The starting design is a nanobody (VHH) that sits against a mostly helical surface of a RiboL-PSP-HEPN domain-containing protein from the Terrabacteria group. The target sequence may represent a single domain of that protein.

Target: MSAPLLSLDAENSQRLINQTLAAHREMIDALSLSDSRARRLAAVNVADREQLQRQATLVRFLSITESFCTERLLIEMEKAMAATSHPGAQVMWEDSHDRAIGTWDSLKQTYKSWLGVDPKLWETLLILAKARNAVAHGYGQLTWKQQRDPNKRRTMEGNFRKFGITMDGTRVVLAEKSIDDSADVCHTFIRSLDEALRIRS

Starting nanobody: EVQLVESGGGLVQPGGSLRLSCAASDYTLSNLLVGWYRQAPGKGREFVAAIFLFDVTGYADSVKGRFTISRDNSKNTVYLQMNSLRAEDTAVYYCAAVNFRRGANTYWGQGTQVTVSS

In silico complex, binder last:
Amino acid sequence: MSAPLLSLDAENSQRLINQTLAAHREMIDALSLSDSRARRLAAVNVADREQLQRQATLVRFLSITESFCTERLLIEMEKAMAATSHPGAQVMWEDSHDRAIGTWDSLKQTYKSWLGVDPKLWETLLILAKARNAVAHGYGQLTWKQQRDPNKRRTMEGNFRKFGITMDGTRVVLAEKSIDDSADVCHTFIRSLDEALRIRS
Amino acid sequence: EVQLVESGGGLVQPGGSLRLSCAASDYTLSNLLVGWYRQAPGKGREFVAAIFLFDVTGYADSVKGRFTISRDNSKNTVYLQMNSLRAEDTAVYYCAAVNFRRGANTYWGQGTQVTVSS
């Protein structure tokens, strides 16, 4: 029997992404089917509700992907600690693992530098994570930290446009393209990481 | 195979200081768990200090406050600064590194003697 293409954890994560996307599309379709003379009066309400739905979906995609990435890191590091005879290794890992899983940069550093695992699309996920941060922590607007350096802000906004993400002042505006592309990026990253982990051992 | 070379050992009076160095020529130490261990005559090898991911450090209680482990990535070297040395610090000091990329293999240096005596 050949090995499966994806681990169980990766298959579960892919299923959750797909379920989230399907539910999102059903909600967007339901919101856009209004056909009454009150349509113009409710138009701002529908656009606001569609934006809230897109925001929730983006956050959900990143949460699923981060959970897969962090849980697999913890499993692999625990295996590595158990394989070594150094009496301090487990304690030092316990002292450092919250930092290792605390940011995308720390996850990348730990995977790449310490485990030699380098999946595709780290930089692309960082772009989506910055959009998620505005949505989740900036109340739909760029956070103060994201606004602080005009050059970095301009670069970030240029990257956002690659995903159909536009700006209304400091407010981040998601499109359906933003959701479709985010799902594809999450799927590709999860598959790439899962494959790299299988090859490692 | 990782080749670790310790240096900086010697004879020193109580209360004195020494700095041990651990270098590798063929591997990047910043990607490894690097530790210092010591072995006094007739005793087992004892953990002294280690430096890990994000420069997190750990120390044995017997050396806390007196010894400091550090890393200079530009020189690919890990240091153990030993201050307020005591007779009980007399031992052979070993550098050890663990590479988690390949089965958590442990690599040991040859050791450097530290003798604290009047």
């Amino acid at each position: 029997m050949s090995a499966p293409l994806l681990s169980l954890d990766a298959e579960n994560s892919q299923r959750l992404i797909n379920q989230t996307l399907a539910a999102h599309r059903e909600m967007i379709d339901a919101l856009s089917l209004s056909d009454s003379r009150a349509r113009r009066l409710a138009a701002v309400n529908v656009a606001d509700r569609e934006q809230l739905q897109r925001q929730a979906t983006l956050v959900r995609f990143l949460s699923i992907t981060e959970s897969f990435c962090t849980e697999r890191l913890l499993i692999e590091m625990e295996k590595a600690m158990a394989a070594t005879s150094h009496p301090g290794a487990q304690v030092m890992w316990e002292d450092s693992h919250d930092r290792a899983i605390g940011t995308w940069d720390s996850l990348k550093q730990t995977y790449k530098s310490w485990l030699g695992v380098d999946p595709k699309l780290w930089e692309t996920l960082l772009i989506l994570a910055k959009a998620r941060n505005a949505v989740a922590h900036g109340y739909g607007q760029l956070t103060w930290k994201q606004q602080r350096d005009p050059n970095k802000r301009r670069t970030m906004e240029g990257n956002f446009r690659k995903f159909g993400i536009t700006m209304d002042g400091t407010r981040v505006v998601l499109a359906e393209k933003s959701i479709d592309d985010s799902a594809d990026v999450c799927h590709t990253f999860i598959r790439s990481l899962d494959e790299a982990l299988r090859i490692r051992s | 195979e990782v080749q670790l070379v310790e240096s900086g050992g010697g004879l020193v009076q109580p209360g004195g200081s020494l700095r041990l160095s651990c270098a590798a020529s063929d591997y990047t130490l910043s990607n490894l768990l690097v530790g210092w261990y010591r072995q006094a005559p007739g005793k087992g090898r004892e953990f002294v200090a280690a430096i890990f991911l994000f420069d997190v450090t750990g120390y044995a209680d017997s050396v806390k406050g007196r010894f400091t482990i550090s890393r200079d990535n530009s020189k690919n070297t890990v240091y153990l600064q030993m201050n307020s040395l005591r007779a009980e610090d007399t031992a052979v000091y070993y550098c050890a590194a663990v590479n988690f990329r390949r089965g958590a293999n442990t690599y040991w240096g040859q050791g450097t003697q530290v003798t604290v005596s009047s």

All structures and outcomes here are model predictions, and none has been checked by experiment. Residues are numbered sequentially along each chain, without an antibody numbering scheme.

The nanobody's CDR2 lays Phe52, Leu53 and Phe54 on helical residues of the target, including Met92, Trp93, Arg99, Ala100 and Trp114. In CDR3, Phe100 covers the target's Ala80, Met81 and Trp114, while Arg101 hydrogen-bonds to the target backbone at Lys112 and Ser113. Leu33 of CDR1 rests on the target's Ala89 and Met92, and framework Tyr37 meets a target loop at His86 and Pro87. Each mutant carries one substitution in the nanobody and is compared with the current lead, initially this design.

Tyrosine in place of Phe54 gives a poorer predicted binder. The phenylalanine lies against the target's Arg99, Ala100 and Ser106, and its backbone hydrogen-bonds to Arg99. The mutant cannot be placed with confidence, so the effect of the added hydroxyl on these contacts is unknown.

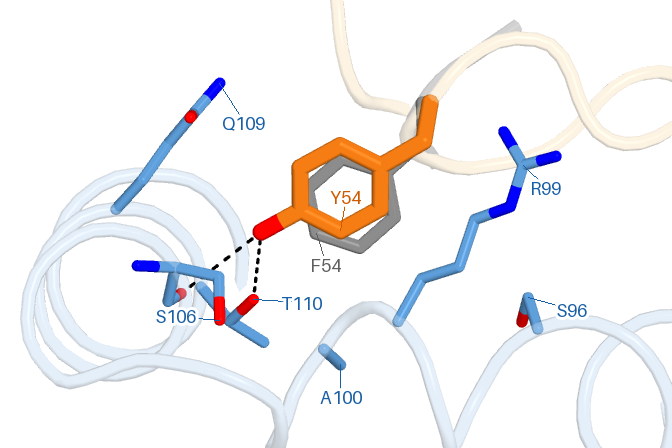
Tyrosine in place of Phe54 near target Arg99, Ala100 and Ser106, with the old side chain gray, the new one orange and target residues blue. Only one of the repeated predictions is pictured each time, with dashes for its possible hydrogen bonds; the text counts only contacts that most of the models share.

With aspartate in place of Leu32 in CDR1, the nanobody is a better predicted binder and becomes the current lead. Either side chain only grazes the target's Trp114, so direct contact does not explain the gain. Elsewhere, the nanobody's Leu53 trades target Thr110 for Trp93, and its Arg101 loses the hydrogen bond to Lys112. A small polar residue may suit this peripheral position or help shape the loop.

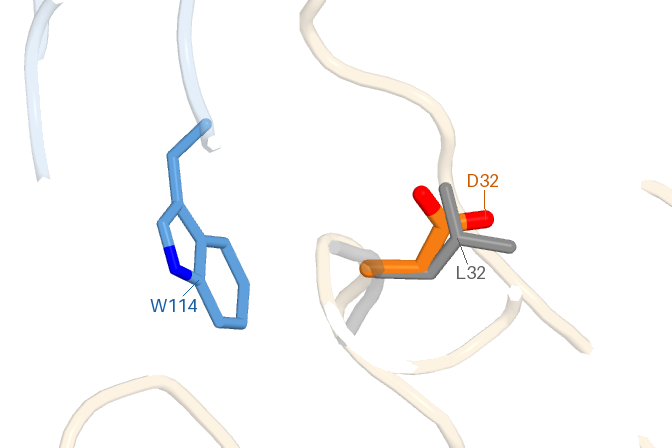
Aspartate in place of Leu32, beside target Trp114.

Methionine in place of Phe52 makes a poorer predicted binder. The ring reaches the target's Met81, Met92, Trp93 and Trp114, whereas methionine keeps only Met92 and Trp114. A broad aromatic face probably fills this hydrophobic patch better than a narrow chain.

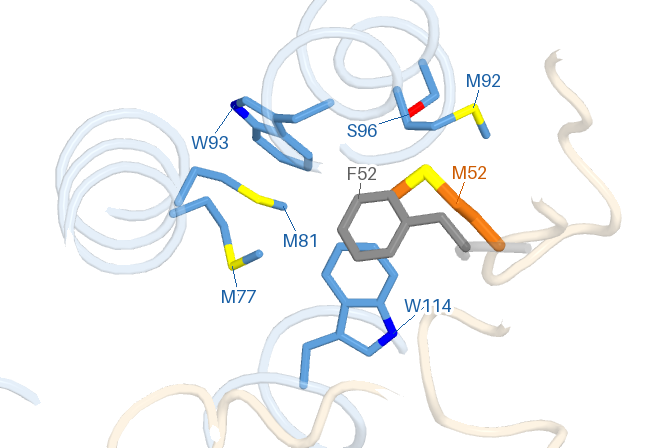
Methionine in place of Phe52, among target Met81, Met92, Trp93 and Trp114.

The mutant with threonine in place of Val56, in CDR2, is a poorer predicted binder. Valine touches the target's Asp95 and Ser96, but threonine touches only Ser96. Exchanging a methyl for a hydroxyl seems to cost packing without earning a hydrogen bond.

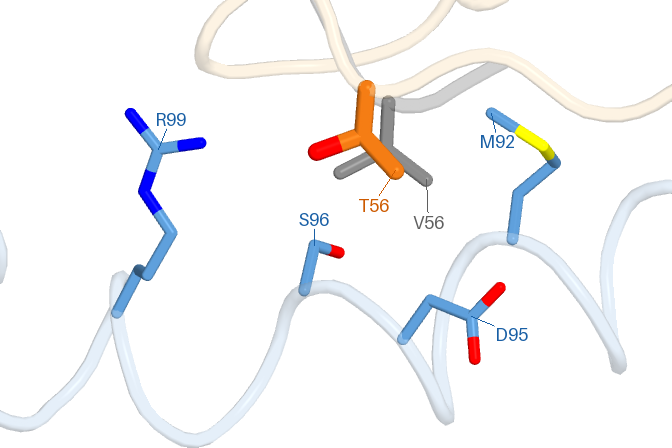
Threonine in place of Val56, near target Asp95 and Ser96.

Tyrosine in place of Asn31, in CDR1, yields a much poorer predicted binder. Asparagine sits against the target's Ser113, while the larger ring merely brushes Ser113 and Gln109. The nanobody's Leu53 also leaves target Trp93, and its Phe47 leaves His86, suggesting that the extra bulk disturbs the wider fit.

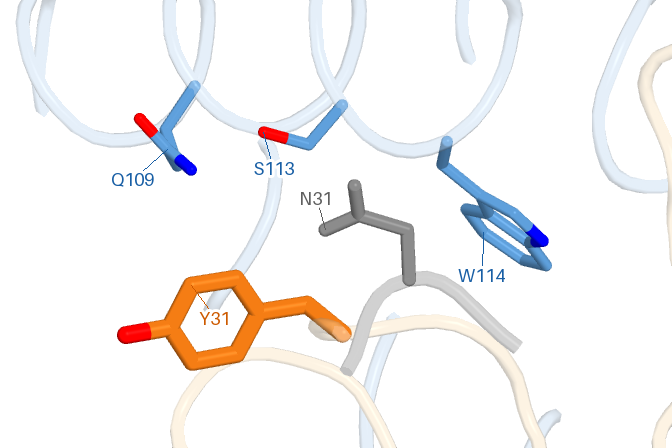
Tyrosine in place of Asn31, near target Gln109, Ser113 and Trp114.

A poorer predicted binder results from valine in place of Phe100. Valine retains contact with the target's Ala80 and Trp114, along with the backbone hydrogen bond to Arg200, but does not reach Met81. New contacts from other nanobody residues to Trp114 apparently fail to make up for the missing ring.

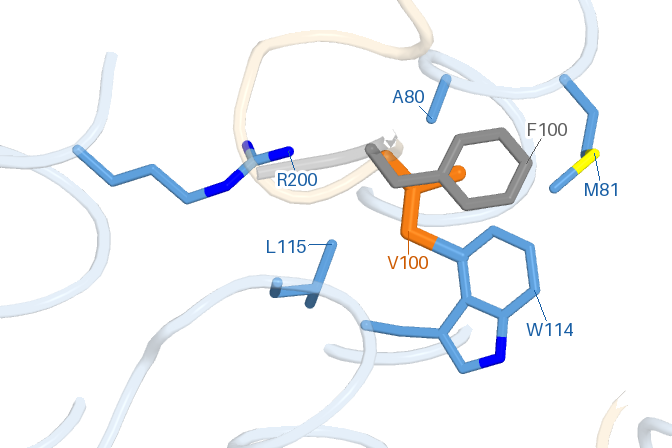
Valine in place of Phe100, with target Ala80, Met81, Trp114 and Arg200.

Tyrosine in place of Gly35, in CDR1, gives a comparable predicted binder, and the current lead is retained. Glycine hardly meets the target's His86, whereas tyrosine lies against His86 and Pro87 and hydrogen-bonds to the Pro87 backbone. However, the nanobody's Leu33 loses contact with target His86 and Ala89, so gains and losses may cancel.

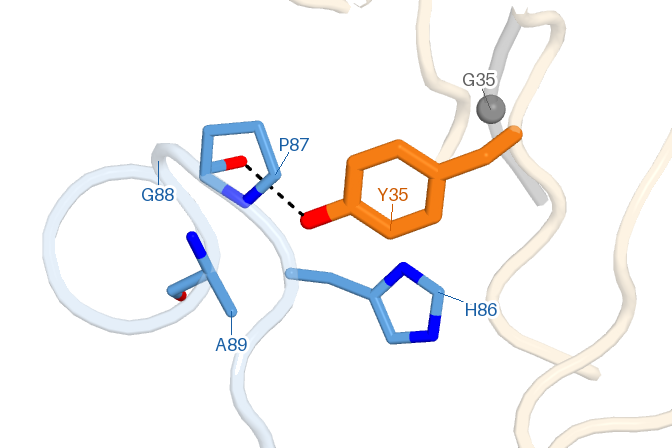
Tyrosine in place of Gly35, at target His86 and Pro87.

With phenylalanine in place of Leu53, the design is a poorer predicted binder. Leucine contacts the target's Trp93, Ser96 and Trp114. The ring keeps Trp114 and reaches Thr110 but gives up Trp93 and Ser96, perhaps because it is too wide and rigid to settle between them.

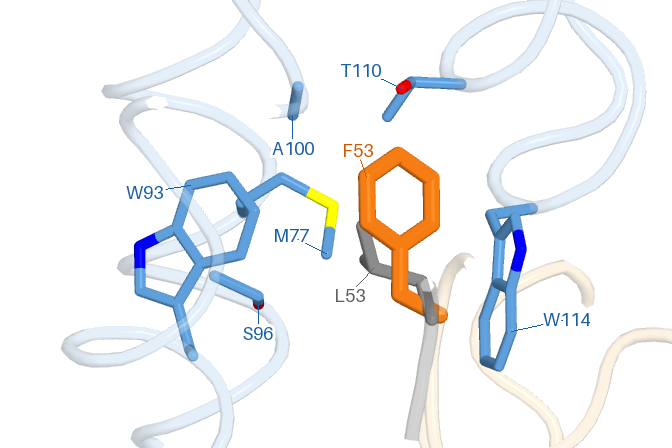
Phenylalanine in place of Leu53, among target Trp93, Ser96, Thr110 and Trp114.

Tyrosine in place of Asp32 produces a poorer predicted binder. Like aspartate, it makes only glancing contact with the target's Trp114. The nanobody's Leu53 returns from target Trp93 to Thr110, as it lay when position 32 held leucine, which points to an indirect effect.

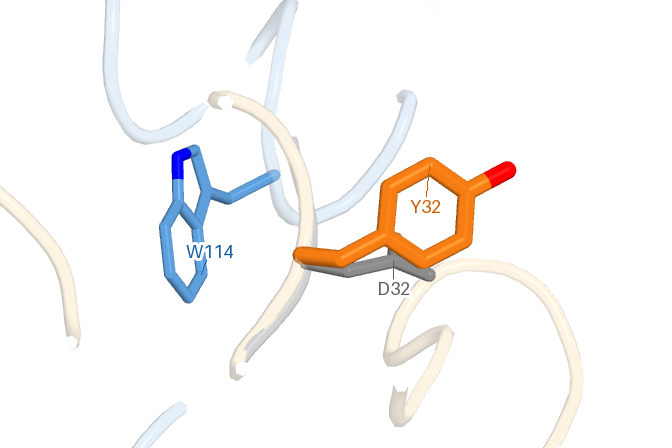
Tyrosine in place of Asp32, beside target Trp114.

The mutant with methionine in place of Phe54 is a far poorer predicted binder. No reliable pose emerges to compare with the ring's packing on the target's Arg99, Ala100 and Ser106. Hydrophobicity alone appears insufficient here.

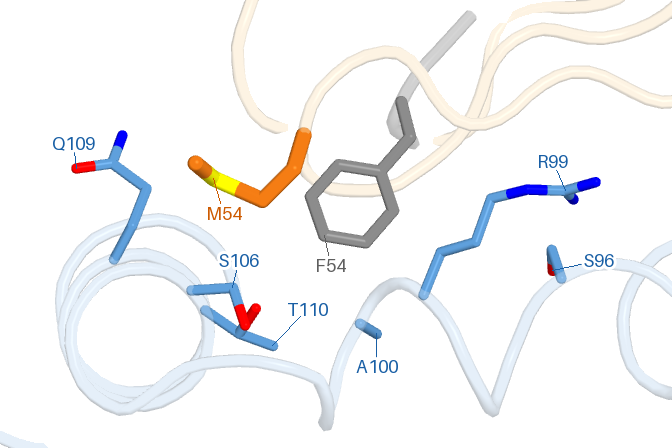
Methionine in place of Phe54, near target Arg99, Ala100 and Ser106.

Methionine in place of Leu53 makes a better predicted binder, which becomes the current lead and retains Asp32. Both residues contact the target's Trp93, Ser96 and Trp114. Nearby, the nanobody's Asn31 gains target Trp114, Phe54 gains Ser96 and Val56 gains Met92, although Phe52 loses Met81. A flexible, unbranched chain may fit the tryptophans more easily than leucine or phenylalanine, letting its neighbors settle.

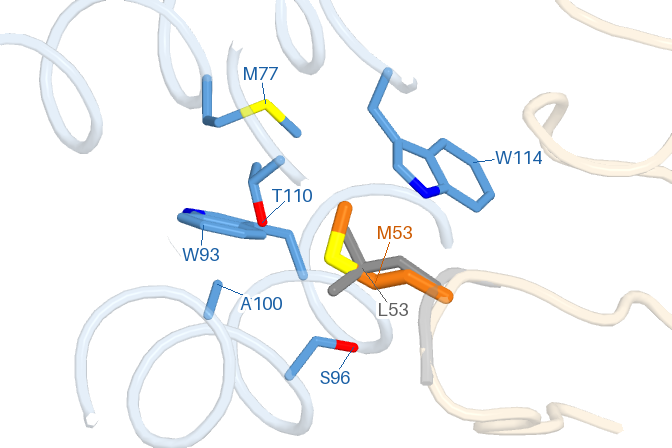
Methionine in place of Leu53, among target Trp93, Ser96 and Trp114.

A much poorer predicted binder comes from serine in place of Leu33. In the current lead, leucine rests against the target's His86. Serine hydrogen-bonds to that histidine instead, and the nanobody's Asn31 loses target Trp114. The polar contact seems a poor exchange for leucine's nonpolar bulk.

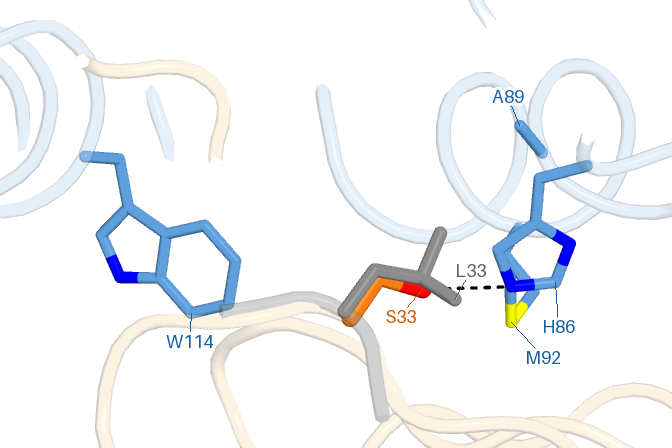
Serine in place of Leu33, near target His86, Ala89 and Met92.

Isoleucine in place of Phe54 gives a far poorer predicted binder. Phenylalanine covers the target's Ser96, Arg99 and Ala100, but isoleucine makes no consistent contact and the nanobody shifts on the target. The flat ring may help fix the pose in a way that a branched aliphatic chain cannot.

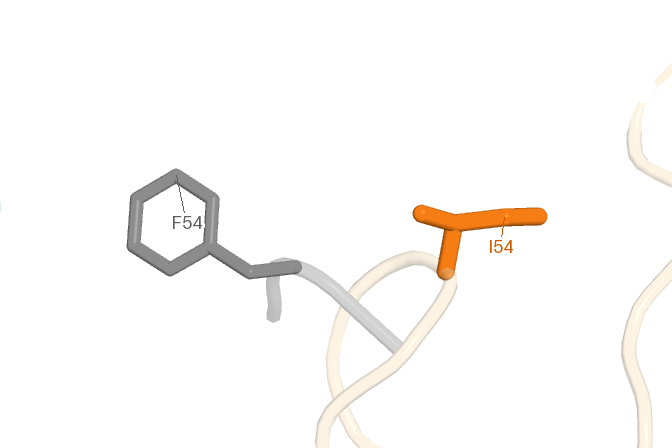
Isoleucine in place of Phe54, with the old binder laid onto the new pose and no target residue close enough to draw.

With glutamate in place of Asp32, the nanobody is a much poorer predicted binder. Aspartate skims the target's Trp114, and glutamate skims both Trp114 and Ser113. The nanobody's Met53 moves from target Trp93 toward Gln109 and Thr110, and its Asn31 trades packing on Ser113 and Trp114 for a backbone hydrogen bond to Trp114. Since the charge is unchanged, aspartate's short length probably matters, with leucine, tyrosine and glutamate all being larger.

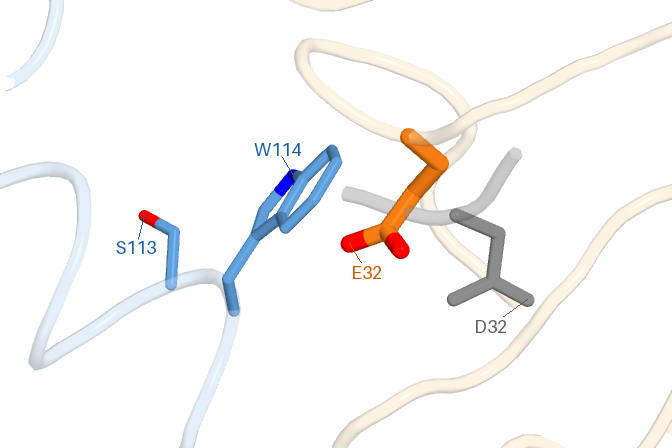
Glutamate in place of Asp32, near target Ser113 and Trp114.

Tyrosine in place of Phe54, now alongside Asp32 and Met53, yields a far poorer predicted binder. It keeps the target's Arg99 and Ala100 and hydrogen-bonds to the Arg99 backbone, but loses Ser96. The nanobody's Asn31 and Phe47 also lose target Trp114 and His86, respectively. Accommodating the hydroxyl may displace the ring, suggesting that the site favors phenylalanine's exact shape.

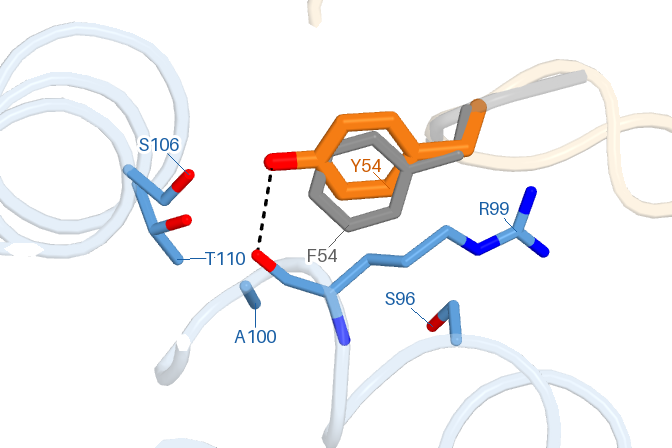
Tyrosine in place of Phe54, near target Ser96, Arg99 and Ala100.

Tyrosine in place of Gly35, on the same background, makes a better predicted binder and becomes the current lead. Where glycine offers almost nothing, the ring again covers the target's His86 and Pro87 and hydrogen-bonds to the Pro87 backbone. The nanobody's Thr106 and Trp108 gain contact with His86, Thr106 with a hydrogen bond, while Leu33 and Phe47 lose it. The earlier, neutral attempt differed only in having Leu53, so the benefit appears to depend on Met53, although the contacts do not show clearly why.

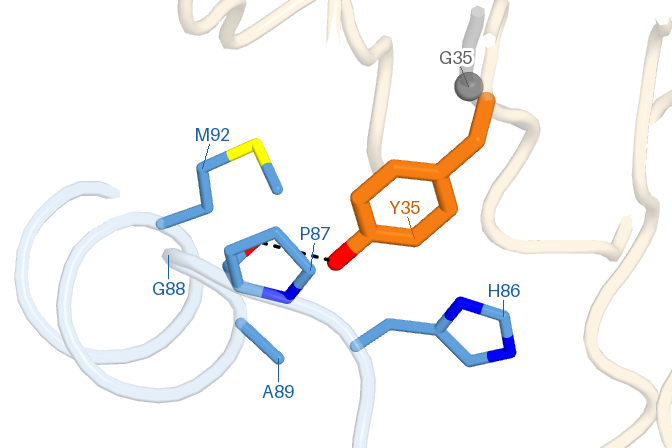
Tyrosine in place of Gly35, with target His86, Pro87 and Ala89.

Aspartate in place of Ala50, in CDR2, gives a poorer predicted binder. It keeps alanine's contact with the target's Met92 and adds a hydrogen bond to His86. However, the nanobody's Tyr37 loses its own bond to His86, and Tyr35 loses both its packing and its bond at Pro87. The carboxylate probably competes with the tyrosines for this loop, and may be costly to bury beside methionine.

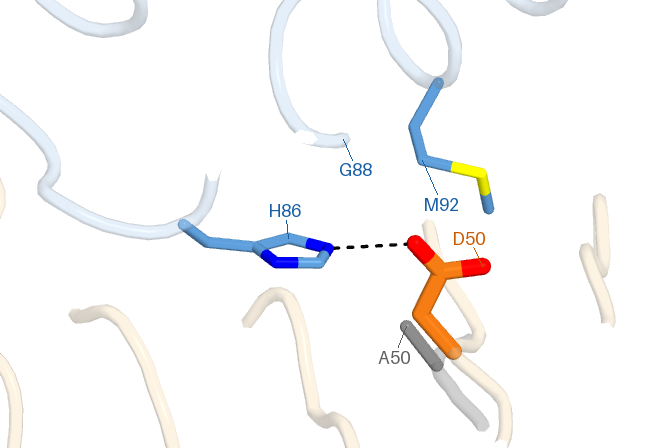
Aspartate in place of Ala50, near target His86 and Met92.

The best design overall carries Asp32, Tyr35 and Met53. It is a far better predicted binder than the starting nanobody, and its interface is modelled with confidence.

Final nanobody: EVQLVESGGGLVQPGGSLRLSCAASDYTLSNDLVYWYRQAPGKGREFVAAIFMFDVTGYADSVKGRFTISRDNSKNTVYLQMNSLRAEDTAVYYCAAVNFRRGANTYWGQGTQVTVSS

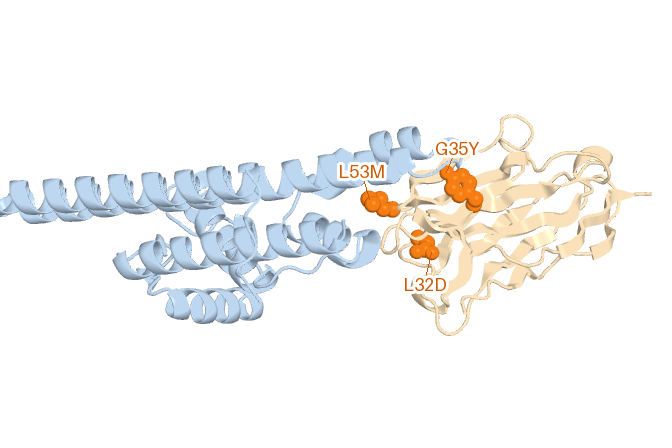
The final complex, with the target pale blue, the nanobody pale orange and the side chains that differ from the start as orange spheres.

Against this target, the predictions favor closely fitted hydrophobic side chains on the helices. On the nanobody, these are aromatic Phe52 over target Met92, Trp93 and Trp114, flexible Met53 against the two tryptophans, and Phe100 on target Ala80 and Met81. Phe54, on target Ser96, Arg99 and Ala100, tolerates none of the replacements tried. At the target's His86–Pro87 loop, the predictions favor Tyr35, given Met53, together with Tyr37, each combining ring packing with a hydrogen bond. Nanobody positions 31 and 32 do best with short polar residues, asparagine and aspartate.

The predictions disfavor larger residues at 31 and 32, a ring at 53, loss of the ring at 52, 54 or 100, and polar replacements for Leu33, Ala50 or Val56. Several poorer mutants also pull nanobody residue 53 away from target Trp93, and those that gain a hydrogen bond at the expense of existing packing are poorer predicted binders despite it.